# Fitting a minibinder to a fungal N-acetyltransferase domain

This site mixes oily side chains, charged groups and a strand with exposed backbone. A binder must cover the oily parts without depriving polar groups of partners. The target is an N-acetyltransferase domain-containing protein from Aspergillaceae, possibly just one domain of it. Every structure and binding effect described here is a computed prediction, not a measurement.

Target: MTPDLAVPLEIKYADESDLSALVGIEIRSFPSSNYMRSTYKGCDSLAVHTFKTVSSHEYFAKSECHILAGVDSEAGDIIAYSRWHIPAIYEYERAVDISLSKDAQAQLRNMWAYAPNLNKGTYTFYEEMIKRSRNTHLKETDIGSSPHFVTLR

Starting 88-residue binder: SAREQIIRFMKNVYREVLEVILNPDLDDEEIKKEVKEIVKEFKKKFPGFAYGYFPFAPSEKNARVVIIDFSDFDDFDDFFDFFRDFFD

Co-folded model of the target and the binder:
């Protein structure tokens, strides 16, 4: 069919150089949430993008976290991504040691400087709500249950 | 190797999920249903596997986020409703 609606897709592992594009996708996927408005109201769009790019480096420091990107192979653009948490029961040898660059580590340690007007209260409240939800779910499954998946942002 | 096999299946699952998400003829409920079927087949091979977080903007027109908890799809809606009050 000449007007093909299927996008020619390639799936790849994301790396640090992809993070800015992934953050762009994330921001477009959550266009006007109360969280986004409350947390980032005092920040311009560049500051939001930069802060989220810097803070997202933490996912590359977690060996169990795998980030896959969907690429439009004709345009070369990343159009989607997903984060996967691989359960410990599938024990992996260390694959490629893709550790954070020294610059990324320094940026992550100083991430608040990239969004000085960010509402830290709503940011930390969101993180605490996610942590409490995960802990509640894990506690229920720890009563003689197998490993489970938790959705992470 | 087992690691290579798991990575290959992860990539295949994600490709199939994206092809469903990119289908302009499906609404959100149809997408959820089709994605659950794809993940069900993956879970037969890798029980207890991987949590998914699938933000996407395939054409800038239909940007969506699908949150998939592979451990129990019956709990997926309860988790989503819990956070809706903070993000709506």

Each step modifies the running best, initially the starting binder. Substituted positions belong to the binder, and the residues they touch belong to the target.

## F to V at position 49, F to L at 83, F to W at 86

Q: Binder F49 rests on W84, I86, P87 and Y90, while F83 and F86 touch M129. Could these substitutions tighten the hold?

A: No, the predicted hold stays similar. V49 keeps W84 and Y90, L83 only grazes the target, and W86 meets F125. These phenylalanines appear replaceable.

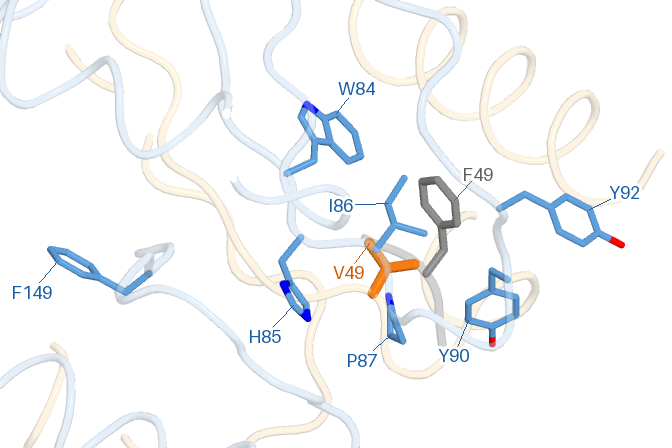
F to V at position 49 near target W84 and Y90, with the old side chain gray, the new orange and target residues blue. The close-ups each come from a single predicted structure, whose polar contacts are dashed; the text counts only contacts that most of the models share.

## I to Y at position 67

Q: I67, in the binder's second strand, skims T151. Briefly: this substitution and binding?

A: No clear effect is predicted. The pose shifts and Y67 merely brushes F30, so the ring probably buries little.

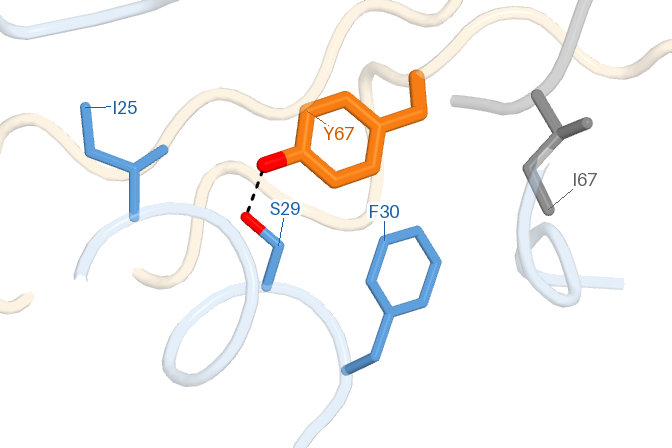
I to Y at position 67 near target S29 and F30.

## K to L at position 11, L to D at 18, F to Q at 49, Y to H at 53

Q: K11 touches I11 and Y13, L18 touches L9 and A80, F49 covers W84 and Y90, and Y53 pairs its backbone with R83. Are these substitutions favourable or unfavourable?

A: Strongly unfavourable in the prediction, which yields no reliable pose. Placing charged D18 against oily L9 is a plausible cause, though not isolated.

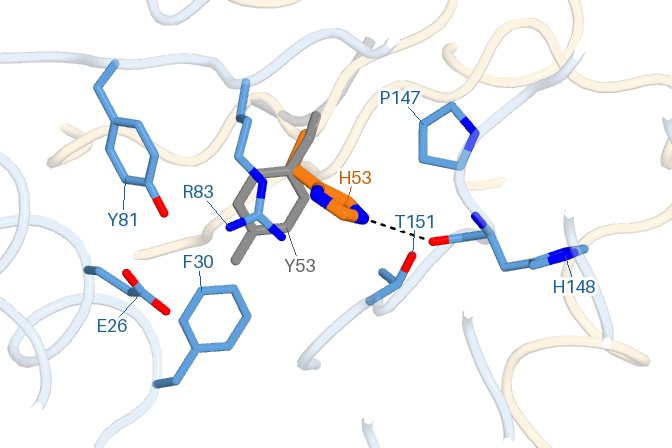
Y to H at position 53 near target F30, Y81 and R83.

## E to K at position 37, F to D at 49, I to Y at 67, F to P at 83

Q: E37 has no stable partner, F49 covers W84 and Y90, I67 skims T151, and F83 touches M129. Can I order this without worrying about losing binding?

A: Yes, predicted binding improves, and this becomes the running best. D49 keeps only P87, while K37 and P83 lack stable contacts. In a shifted pose, Y67 pairs its backbone with L152, and the binder's first helix reaches E91. Y67 alone was neutral, so the gain presumably involves the other substitutions.

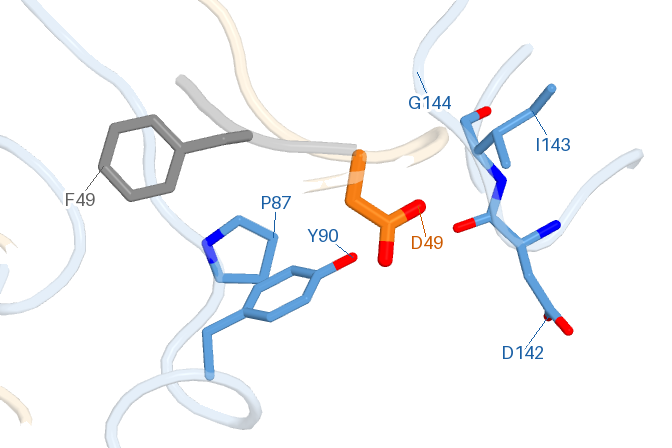
F to D at position 49 near target P87 and Y90.

## F to V at position 82

Q: F82, in the binder's tail, grazes I130. Does valine help or hurt?

A: Neither, as modelled. V82 only brushes F149, suggesting that this position contributes little.

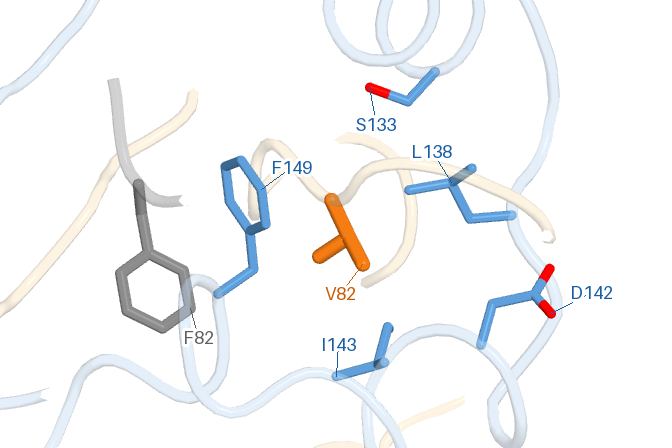
F to V at position 82 near target L138 and F149.

## R to K at position 15, L to Y at 22, F to A at 82, F to N at 86

Q: R15 hydrogen-bonds to L9's backbone, L22 skims L5, F82 grazes I130, and F86 has no stable partner. Could these substitutions tighten the hold?

A: No, the computed hold stays similar. Y22 gains V7 and a hydrogen bond to I79's backbone, while K15 loses the bond to L9. These effects may cancel.

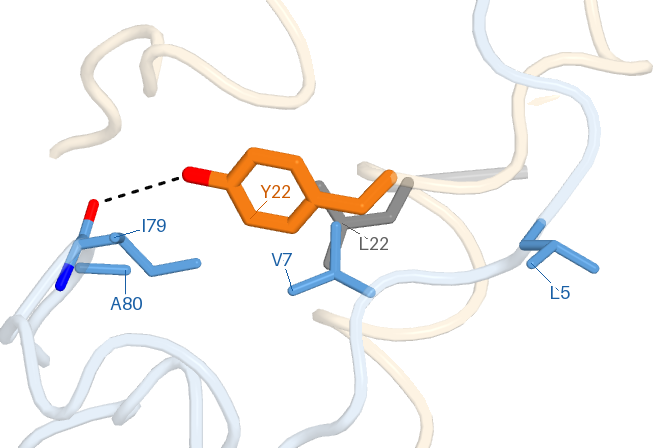
L to Y at position 22 near target V7 and I79.

## Y to A at position 14, A to F at 50, F to E at 54

Q: Y14 nestles among I11, L68, Y81, S82 and W84, A50 touches I86, and F54 lies on S82 and W84. Briefly: these substitutions and binding?

A: They severely impair predicted binding. The binder docks differently, with A14 on F149, F50 on I143 and E54 barely engaged. Removing both central rings probably undoes the oily core.

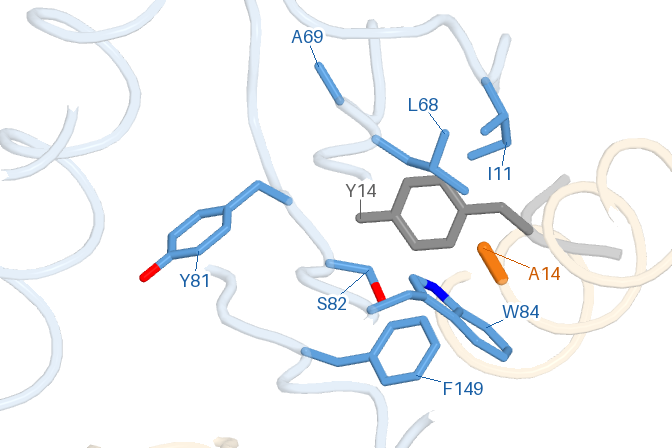
Y to A at position 14 with target I11, L68, W84 and F149.

## F to Y at position 54, V to I at 65, D to T at 72

Q: F54 lies on S82 and W84, V65 skims L152 and R153, and D72 has no stable partner. Are these substitutions favourable or unfavourable?

A: Unfavourable, by prediction. Y54 loses W84, I65 meets F30, and the first helix loses contacts. The added hydroxyl may suit this oily spot poorly, but it is not tested alone.

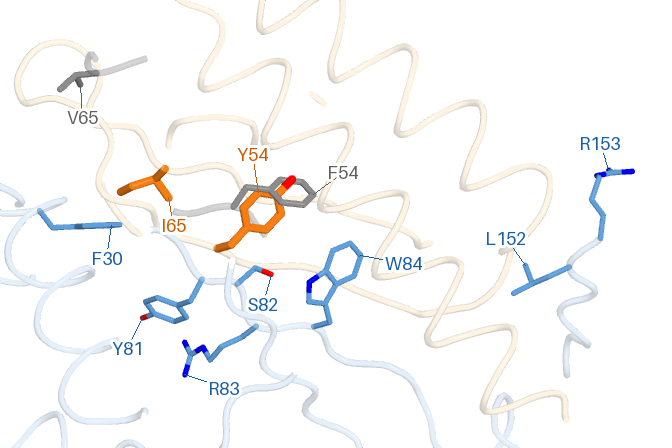
F to Y at position 54 and V to I at 65 near target F30, S82 and W84.

## Y to F at position 14, P to F at 55, R to D at 84

Q: Y14 sits against I11 and L68 and hydrogen-bonds to Y81's backbone, P55 touches F30 and Y81, and binder R84 grazes H148. Can I order this without risking binding?

A: Yes, binding is expected to improve, giving a new running best. F14 gives up the hydrogen bond and W84 but adds A69, G70 and A80. F55 adds E26, S29 and R83, while D84 has no stable partner. Binder D69 forms a salt bridge with target R134. Broader packing may explain the gain, though no substitution can claim it alone.

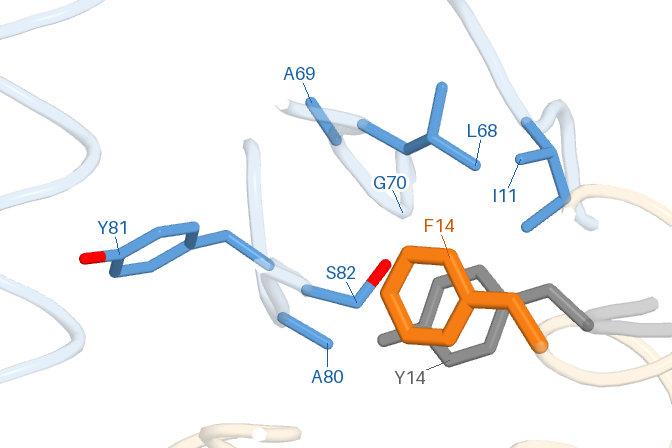
Y to F at position 14 among target I11, L68, A69, G70 and A80.

## K to G at position 11, V to I at 65, D to E at 85

Q: K11 leans on I11, V65 touches S29, F30 and L152, and D85 has no stable partner. Do these substitutions help or hurt?

A: They hurt predicted binding greatly. G11 scarcely touches the target, I65 keeps only F30, and binder R3 loses its salt bridge to E91. Glycine may destabilize the first helix.

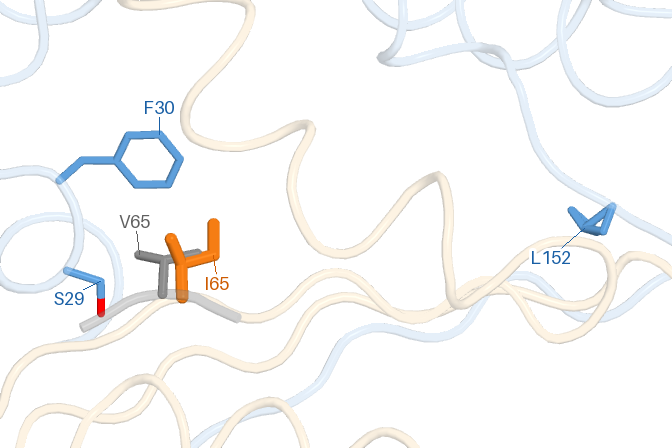
V to I at position 65 near target S29, F30 and L152.

## A to I at position 2

Q: A2, at the first helix's start, sits against E91 and Y92. Could isoleucine tighten the hold?

A: No, the modelled hold is looser. I2 only grazes these residues, and neighbouring R3 stops packing against E91. The branched side chain probably cannot sit as close.

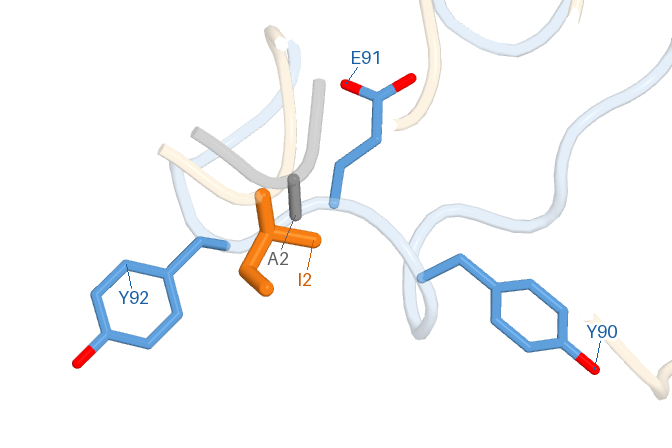
A to I at position 2 beside target E91 and Y92.

## I to K at position 6, I to P at 7, R to K at 15

Q: I6 touches I86, Y90 and E91, I7 touches Y13, and R15 bonds to L9's backbone. Briefly: these substitutions and binding?

A: They impair predicted binding. K6 hydrogen-bonds to E91 and Y92 but leaves I86 and Y90, P7 barely reaches Y13, and K15 loses L9. Binder R3's salt bridge also goes. Lost oily packing and a proline within the helix are plausible causes.

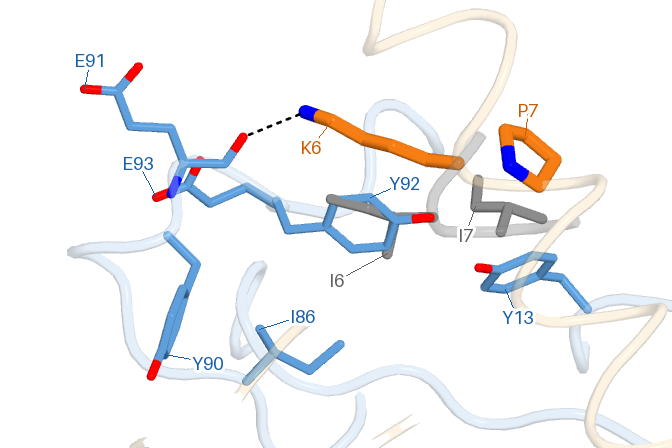
I to K at position 6 and I to P at 7 near target Y13, Y90 and E91.

## K to M at position 11, Y to F at 53, F to Y at 55

Q: K11 leans on I11, Y53 touches F149, and F55 spans E26, S29, F30, Y81 and R83. Are these substitutions favourable or unfavourable?

A: Unfavourable, as computed. M11 adds K12 and L68, F53 trades F149 for S82 and R83, and Y55 loses S29 and R83. Backbone pairing survives, and the contacts offer no clear explanation.

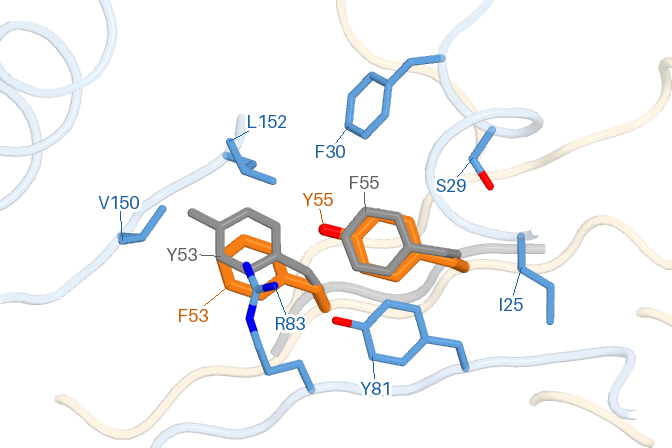
F to Y at position 55 and Y to F at 53 near target F30, Y81 and R83.

## F to N at position 55

Q: F55 covers F30 and pairs its backbone with Y81. Can I order asparagine here without losing binding?

A: Yes, predicted binding holds steady. N55 keeps the pairing, touches I25 and hydrogen-bonds to S29. A polar contact can apparently stand in for the ring.

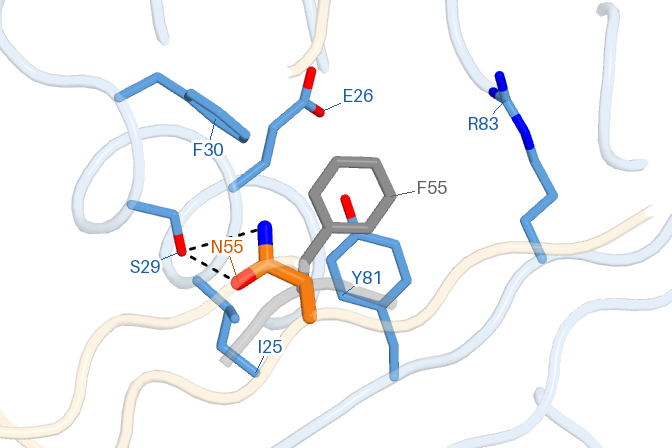
F to N at position 55 near target I25, S29 and Y81.

## V to G at position 65

Q: V65, in a binder loop, touches S29, F30 and L152. Does glycine help or hurt?

A: It hurts, in the prediction. G65 makes no stable contact, so lost packing and perhaps a floppier loop are likely reasons.

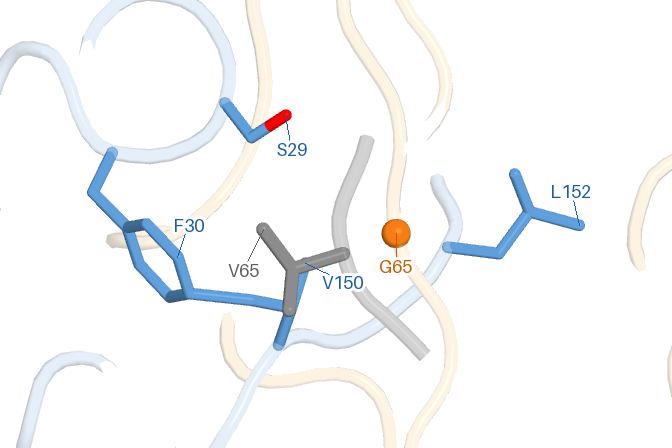
V to G at position 65 near target S29, F30 and L152.

## R to N at position 3, V to L at 65, F to Y at 82

Q: R3 forms a salt bridge with E91, V65 touches S29, F30 and L152, and F82 has no stable partner. Could these substitutions tighten the hold?

A: No, a looser hold is predicted. N3 bonds to the backbone of E91 and Y92, L65 keeps only F30, and Y82 meets I130. The salt bridges to target E91 and R134 both vanish, which may explain the drop.

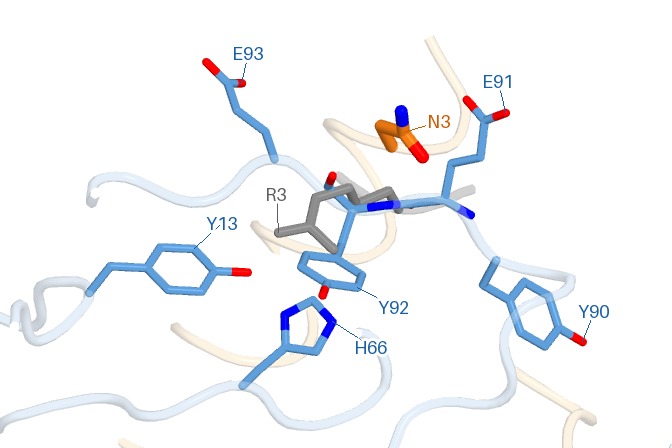
R to N at position 3 near target E91 and Y92.

## A to P at position 63

Q: A63, in a binder loop, touches S29. Briefly: proline and binding?

A: It improves predicted binding and is carried forward. P63 has no stable contact, so it may act by stiffening the loop. In the shifted pose, binder F42 regains W84 and I86, and binder D49 hydrogen-bonds to Y90, although F55 and V65 leave F30.

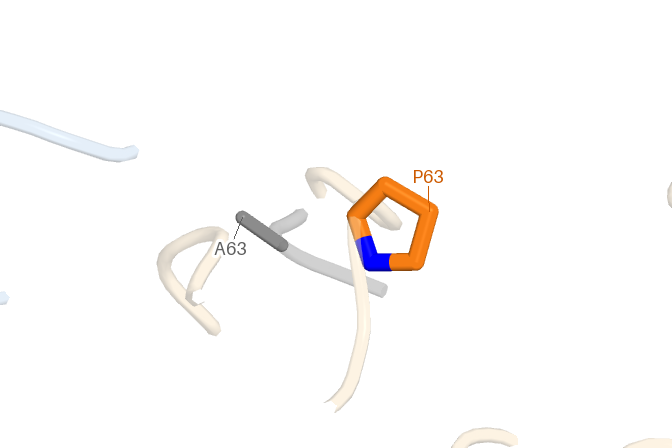
A to P at position 63, with no target residue close enough to draw.

## What this target wants

The best design overall retains the substitutions from steps 4, 9 and 17. It has a confidently modelled interface and is predicted to bind far better than the start.

Final binder: SAREQIIRFMKNVFREVLEVILNPDLDDEEIKKEVKKIVKEFKKKFPGDAYGYFFFAPSEKNPRVVYIDFSDFDDFDDFFDFPDDFFD

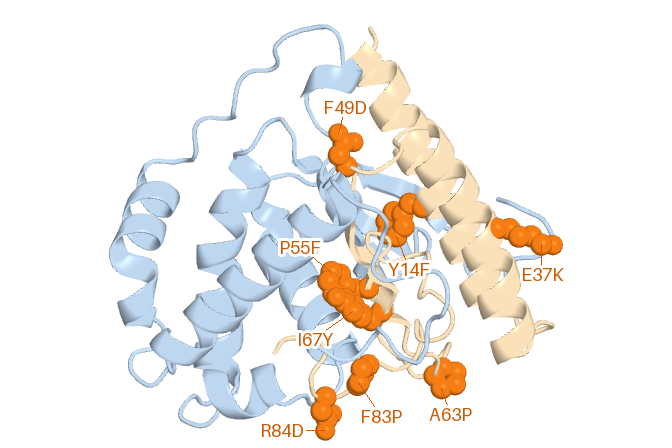
The final complex, with the target pale blue, the binder pale orange and changed side chains as orange spheres.

The predictions favour an oily core: binder F14 against target I11 and L68, binder L18 against L9 and A80, and binder M10, F42 and F54 around W84. They also favour a binder strand whose positions 51, 53 and 55 pair with the backbone of target H85, R83 and Y81. Position 55 accepts either phenylalanine or asparagine.

At the edges, they favour small alanine at binder position 2, arginine at 3 facing target E91, isoleucine at 6, proline at 63 and valine at 65. Position 49 and tail positions 82, 83 and 86 appear tolerant.

They disfavour bulk at position 2 and glycine at 65. With less certainty, because these came in groups, they disfavour glycine or proline within the first helix, charges in the oily core, and losing the rings at 14 and 54.